# Mutating a minibinder against a Geomicrobium protein

The starting design is a helical minibinder of 64 residues that rests its first and fourth helices on a mostly helical face of the target, a carboxymuconolactone decarboxylase-like domain-containing protein from an unclassified Geomicrobium. All structures and binding effects here are model predictions, and experiments might show otherwise.

Target sequence: MTRIPYATKGDTPFQQVLGTCERVMWKWVDLEEELIHYGRLSVSLKEQVRRTLAEVNSCEYCKRKGKPDELHINERQVVATGFAVVFQQLNGEIPDAVFARLQETFTNEEVVELIAWITFANASQQFGAAVKLGSET

Starting design: MSKREEIYELLKEIFGEETADKVMEYIDENGIEKLIEKLNEEYDEDLKYKLIPLLGFIKKLAKK

Folding the sequences together gives this model.
């Protein structure tokens, strides 16, 4: 069972739990929209990163929004999702060799965008996990 | 540090020594591609979804 009552504000279960702090929730929504739609990284790459992180962050609600593709079709997605797992598992303490490989695939602007998306997705999914968002029991 | 040692240390830090040893042994005997195929059929979701993205990334490291 989800640990916090749903507020009336917000369009999704995530937003409705966060909506107890309404102003924070709307800023969270605005930042998400910017991170998803702005920048050089494709929406599909960002979605695969989100799906990958959902599986390792143990957010049941987040996991139900889609599974990672079983086979990534391009190098950029492979490197991005692998890096996301390293980031999540090691709490951002990235080995130099791992970071160097990221820089071989992505420009500096793309690296900043990717890390910003990973940290935001982790924050959202850790929030969902902490409140057992989407738990029916 | 060799690339194999870098891969091992990363796996050990994330999964612990026992799992890292098993993964490296399987890779040494069968190759990364076979392990990815095995994990795509594996029912242990936790291991599958952590390890497959890492193996894809690690495969890129090994080519360099």
């Amino acid at each position: 069972m989800t640990r916090i009552p749903y507020a009336t504000k917000g369009d999704t279960p995530f937003q409705q739990v966060l909506g107890t702090c309404e102003r924070v929730m709307w800023k969270w929504v605005d930042l998400e929209e910017e991170l998803i739609h702005y920048g050089r990284l494709s929406v599909s790459l960002k979605e695969q990163v989100r799906r990958t992180l959902a599986e390792v962050n143990s957010c049941e609600y987040c996991k139900r929004k889609g599974k990672p593709d079983e086979l990534h079709i391009n190098e950029r997605q492979v490197v991005a999702t692998g890096f996301a797992v390293v980031f999540q598992q090691l709490n951002g303490e990235i080995p130099d060799a791992v970071f160097a490989r990221l820089q071989e695939t992505f420009t500096n602007e793309e690296v900043v965008e990717l890390i910003a998306w990973i940290t935001f997705a982790n924050a959202s999914q850790q929030f969902g996990a902490a409140v057992k968002l989407g738990s029916e029991t | 540090m060799s690339k194999r040692e870098e891969i091992y240390e990363l796996l050990k830090e994330i999964f612990g020594e026992e799992t890292a040893d098993k993964v490296m042994e399987y890779i040494d005997e069968n190759g990364i591609e076979k392990l990815i195929e095995k994990l795509n059929e594996e029912y242990d979701e936790d291991l599958k979804y952590k390890l497959i993205p890492l193996l894809g990334f690690i495969k890129k490291l090994a080519k360099k």

From binder helix 1, L10, E13 and I14 cover target V86, Q89, L90 and V98. From helix 4, P53 and L54 meet target V85, while F57 lies over target V79, G82 and V98. At the edges, like charges sit close together: binder K3 near target R101, and binder E45 near target E55.

## 1. K64E

The binder's last residue, K64, forms a salt bridge with target E104, and this mutation reverses its charge. Computed binding is essentially unchanged, so the start remains the working design. E64 gives up the bridge and only grazes target R101, which suggests that this terminal ion pair is worth little.

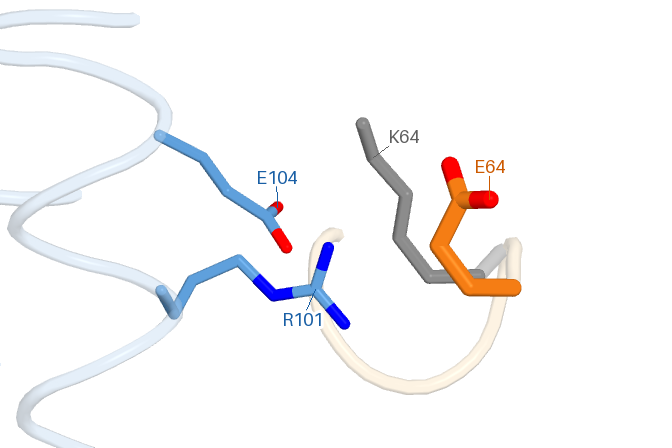
K64E near target R101 and E104, with the old side chain gray, the new one orange and target residues blue. The close-ups each come from a single predicted structure, whose polar contacts are dashed; some don't hold up in repeat predictions, and the text doesn't count them.

## 2. K60V

In helix 4, valine replaces binder K60, which leans against target E75. The mutant is superior by the score and becomes the working design. V60 keeps that contact and adds target V78 and V79. A compact nonpolar side chain probably suits these valines better than a long, charged one.

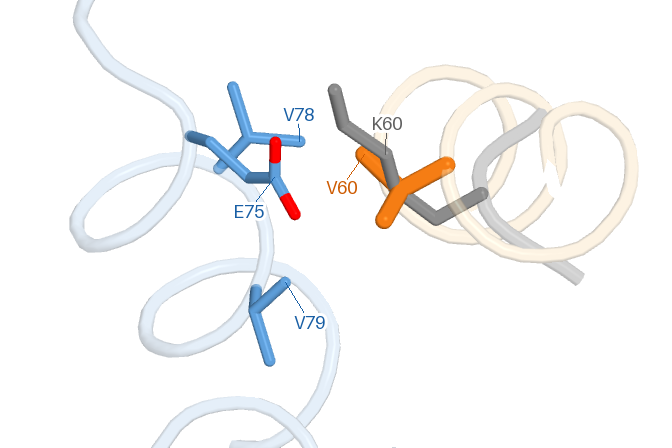
K60V with target E75, V78 and V79.

## 3. Y49H and G56R

Both mutations fall in helix 4, where Y49 rests on target E55 and P68, and G56 hardly reaches target V78. Computed binding goes up, and both are carried forward.

H49 hydrogen bonds to target E55. R56 lies along target V78 and engages target E70 through a salt bridge and a backbone hydrogen bond. Binder E45 also no longer crowds target E55. Giving these acidic residues polar partners plausibly helps, though neither mutation can be credited alone.

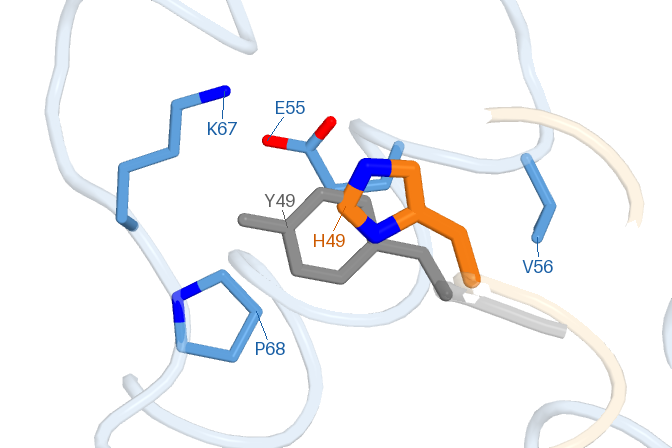
Y49H with target E55, V56, K67 and P68.

## 4. E13Q

Binder E13, in helix 1, sits against target L90 and here becomes its neutral amide. The score is about level, and the mutation is not kept. Q13 touches the same leucine, so the contact seems not to depend on charge.

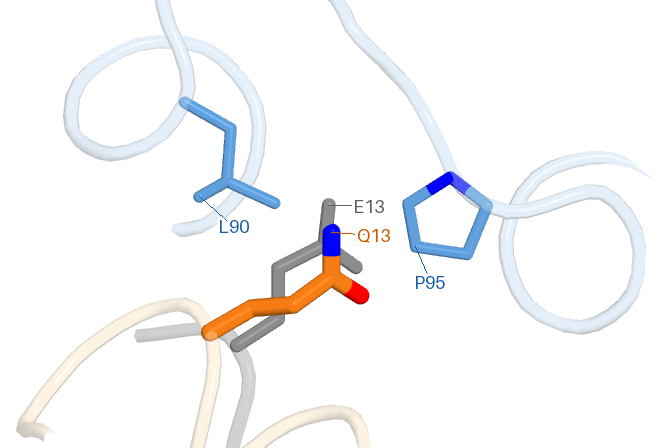
E13Q beside target L90 and P95.

## 5. E13Q, I14V, K50F and L61I

In helix 1, E13 contacts target L90, and I14 spans target V86, Q89 and L90. In helix 4, K50 meets target Q89, and L61 meets target R101. With all four mutated, computed binding goes down, and the working design stands.

Q13 now only brushes the target, V14 loses target V86, F50 turns to target V56, and I61 stays on target R101. Binder L54 also comes away from target V85. Looser packing over the nonpolar patch may be responsible, but no single mutation is isolated.

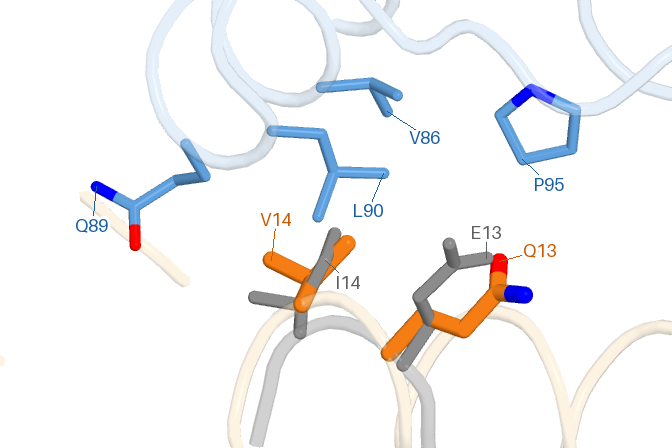
I14V and E13Q with target V86, Q89, L90 and P95.

## 6. E6S and E13L

Binder E6 in helix 1 touches target A97 and forms a salt bridge with target R101, while E13 lies on target L90. Mutating both makes no appreciable difference to computed binding, and neither change is retained. S6 has no steady partner, and L13 stays on the target leucine. Either both changes matter little, or one offsets the other.

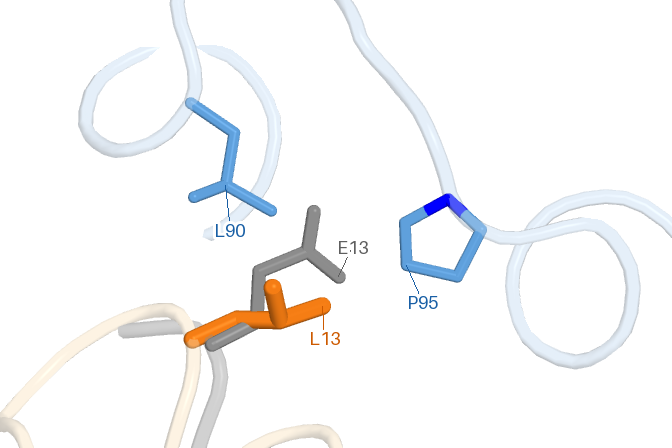
E13L next to target L90 and P95.

## 7. H49Y, I52H, P53T and L61Y

Along helix 4, H49 hydrogen bonds to target E55, I52 skims target E70, P53 fits against target T52 and V85, and L61 touches target R101. The mutant is inferior by the score and is set aside.

Y49 returns to target E55 and P68 without the hydrogen bond. Binder E45 again approaches target E55, though it also pairs with target K67. H52 remains marginal, T53 trades target T52 for T81, and Y61 adds target A97. The poorer arrangement around target E55 is a plausible cause, although the other mutations may contribute.

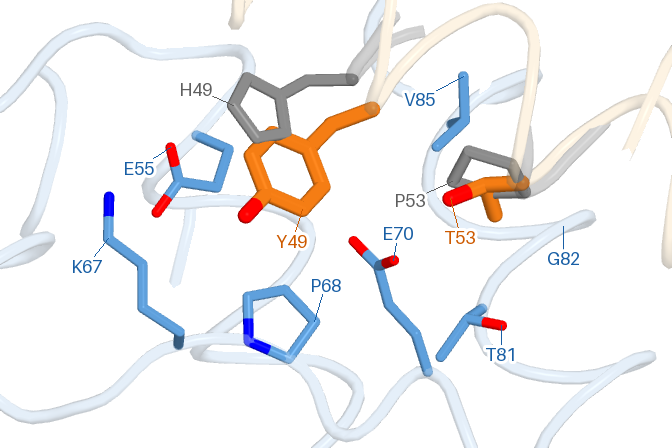
P53T and H49Y among target residues including E55, P68, T81 and V85.

## 8. I14Y, L54F, R56E and F57L

Binder I14 covers target V86, Q89 and L90, and L54 touches target V85. Binder R56 pairs with target E70, and F57 spreads over target V79, G82, V98 and R101. Computed binding goes down sharply, leaving the working design as it was.

E56 loses the links to target E70, as expected when an acid replaces its basic partner, and L57 no longer reaches target R101. Y14 gains target V85 but loses L90, while F54 shifts to target V86, which binder L10 vacates. The charge reversal and the rearranged core could both be costly.

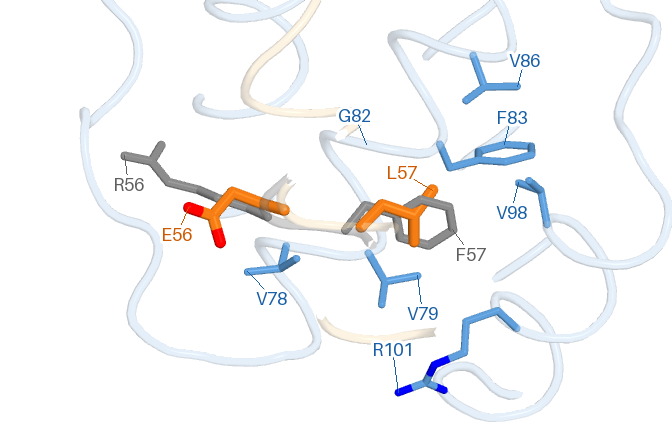
F57L and R56E with target residues including V78, V79, G82, V98 and R101.

## 9. L54A

This mutation trims binder L54, the helix 4 leucine against target V85, to a methyl side chain. By the score the result is inferior, so leucine stays. A54 makes only glancing contact with target G82. Helix 1 changes too: L10 loses target V86, and E13 and I14 lose target L90, with E13 moving to target P95. The leucine may therefore help seat the neighboring helix as well as fill the interface.

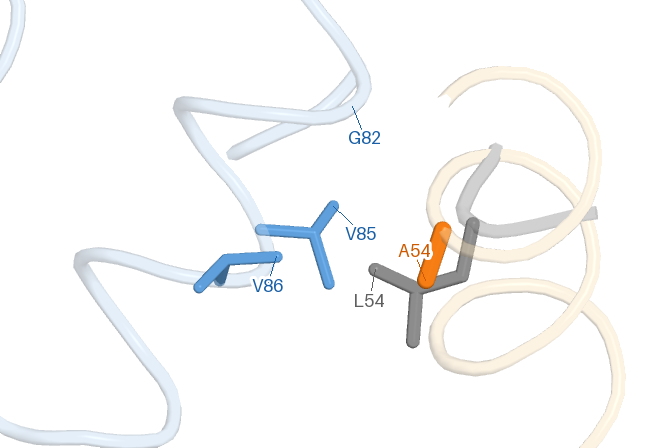
L54A with target G82, V85 and V86.

## 10. R56V and L61V

Valines replace binder R56, which engages target E70 and V78, and binder L61, which lies against target R101. The mutant is far inferior by the score and is dropped. The new side chains still touch target V78 and R101 respectively, and binder P53 now meets target E70, but the salt bridge and backbone hydrogen bond are gone. Together with mutant 8, this points to the arginine, although it is never mutated alone.

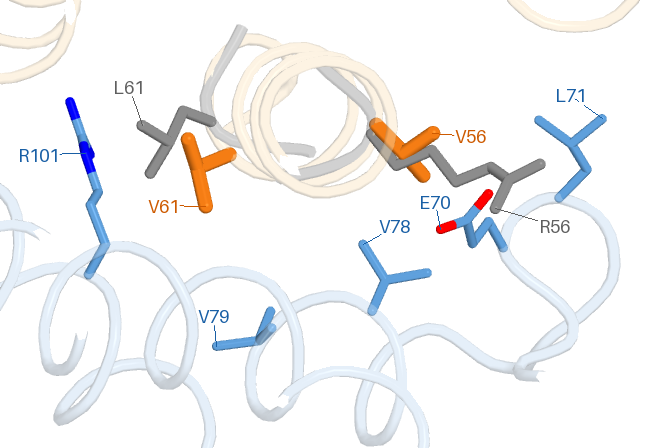
R56V and L61V with target E70, L71, V78, V79 and R101.

## 11. K3Y

Binder K3, early in helix 1, has no persistent target contact in the working design. With tyrosine there, computed binding holds steady, and the lysine is kept. Y3 finds no lasting partner either, so the position probably lies too far out to matter.

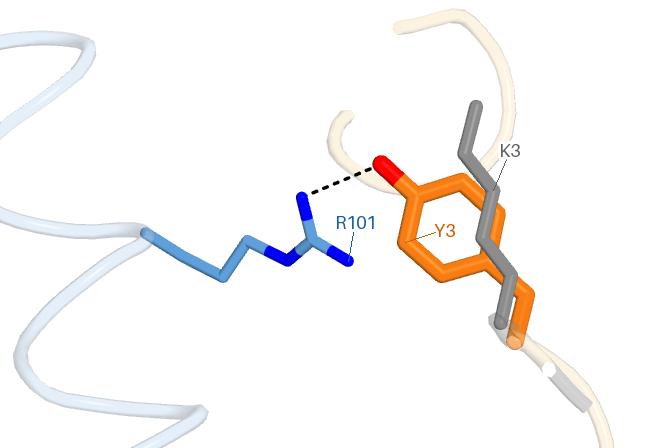
K3Y shown with target R101.

## 12. L61T

Binder L61, against target R101 near the end of helix 4, becomes threonine. Computed binding goes up, making this the working design. T61 keeps the contact, while binder R56 loses its backbone hydrogen bond to target E70 but retains the salt bridge. These contacts do not explain the gain. Perhaps a small, neutral polar group is more comfortable than leucine beside the target arginine.

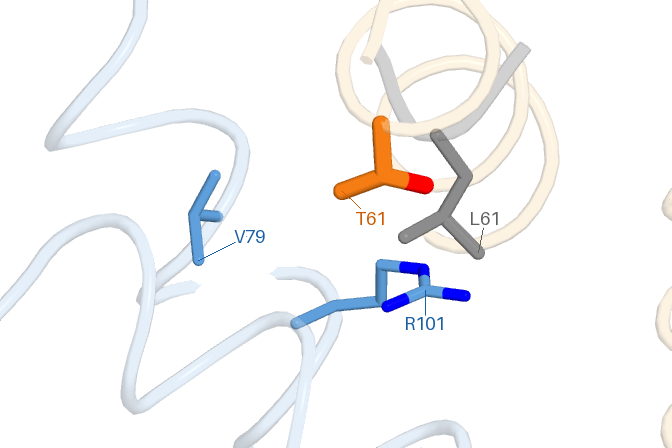
L61T with target V79 and R101.

## 13. T61E

Glutamate now replaces binder T61, which rests on target R101. This mutant is inferior by the score, and threonine remains. E61 touches the arginine without forming a salt bridge, and binder E6 loses both its bridge to that residue and its contact with target A97. Binder R56 regains its backbone hydrogen bond and K50 reaches target V56, evidently without compensating. The added acid may disturb an ion pair that was already in place.

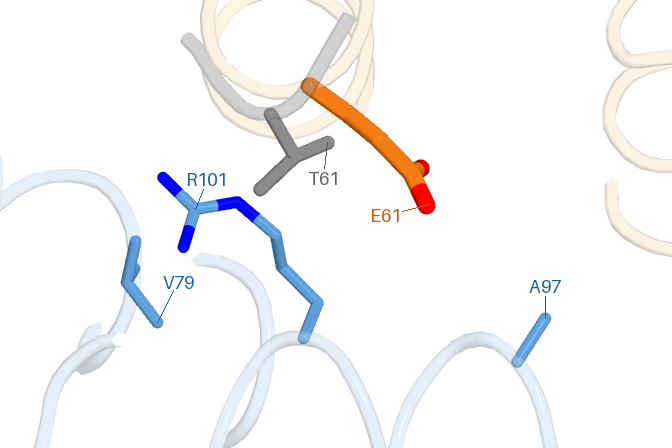
T61E with target V79, A97 and R101.

## 14. E13Q, E18D, A62I and K63L

Binder E13 contacts target L90, whereas E18 in helix 2 and A62 and K63 in helix 4 have no steady partners on the target. The combination is superior by the score, and all four mutations enter the working design.

I62 settles against target R101, which binder F57 no longer touches. Q13 only skims target L90 and P95, and D18 and L63 stay off the interface. The new isoleucine contact is an attractive explanation, since E13Q alone was neutral earlier, but its effect is not isolated.

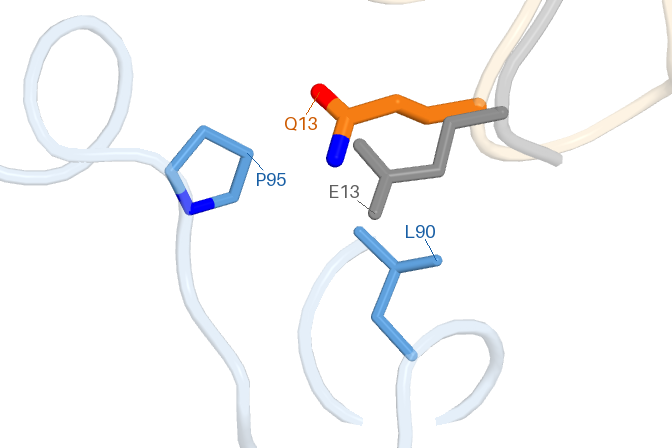
E13Q with target L90 and P95.

## 15. I14V

Valine shortens binder I14, the helix 1 residue spanning target V86, Q89 and L90. Computed binding stays about the same, and the working design keeps isoleucine. V14 holds only target Q89, and binder E6 leaves target A97. Meanwhile binder Q13, K50 and F57 pick up target P95, V56 and R101 respectively, which may make up the difference.

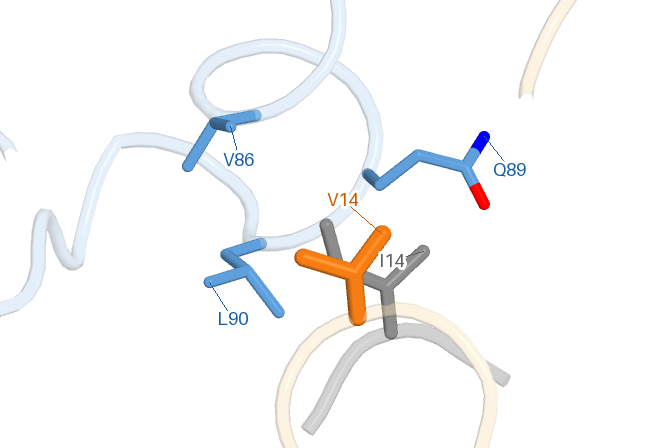
I14V with target V86, Q89 and L90.

## 16. I14V and F57I

The same shortening of binder I14, beside target V86, Q89 and L90, comes with a mutation of F57, whose ring covers target V79, G82 and V98. Computed binding goes down steeply, and neither is adopted.

V14 touches target Q89 and L90. I57 meets target G82 and F83 but loses V79 and V98. Binder L10 also leaves target V98, and E6 parts from target A97 and R101. Because I14V alone is tolerated, F57I is the likely cause, at least in this pairing. A flat ring probably fills the space above the target glycine better than a branched side chain.

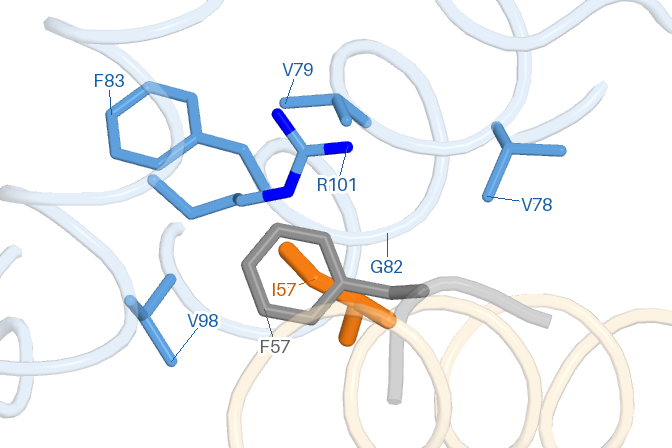
F57I with target V78, V79, G82, F83, V98 and R101.

## What this target wants from a binder

The best design overall is mutant 14, which carries E13Q, E18D, Y49H, G56R, K60V, L61T, A62I and K63L. It is far superior to the start by the score, and its interface is predicted with confidence.

Final design: MSKREEIYELLKQIFGEDTADKVMEYIDENGIEKLIEKLNEEYDEDLKHKLIPLLRFIKVTILK

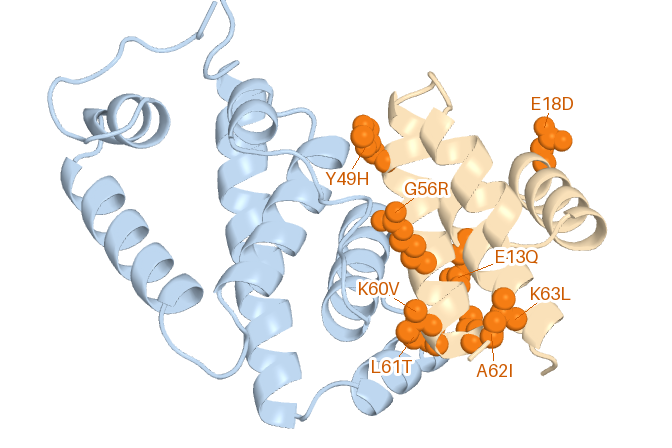
The final complex, with the target pale blue, the binder pale orange and side chains that differ from the start as orange spheres.

The predictions favor a nonpolar center: an aromatic ring at binder position 57 over target V79, G82 and V98, and valine at 60 beside target V78. Binder L10 and I14 cover the patch around target V86, and P53 meets target T52 and V85. Leucine is favored over alanine at 54, perhaps as structural support, since it is not among the final design's direct contacts.

Around that center, the favored designs offer polar partners, with histidine at 49 for target E55 and arginine at 56 for target E70. Beside target R101 they carry glutamate at 6, a small neutral threonine at 61 and isoleucine at 62. Binder positions 3, 13 and 64 appear tolerant, and 14 accepts valine.

The predictions argue against aliphatic replacements for binder F57 and against giving up R56, although both lessons come from combined mutations. They also disfavor an acid at 61, however inviting the nearby target arginine looks.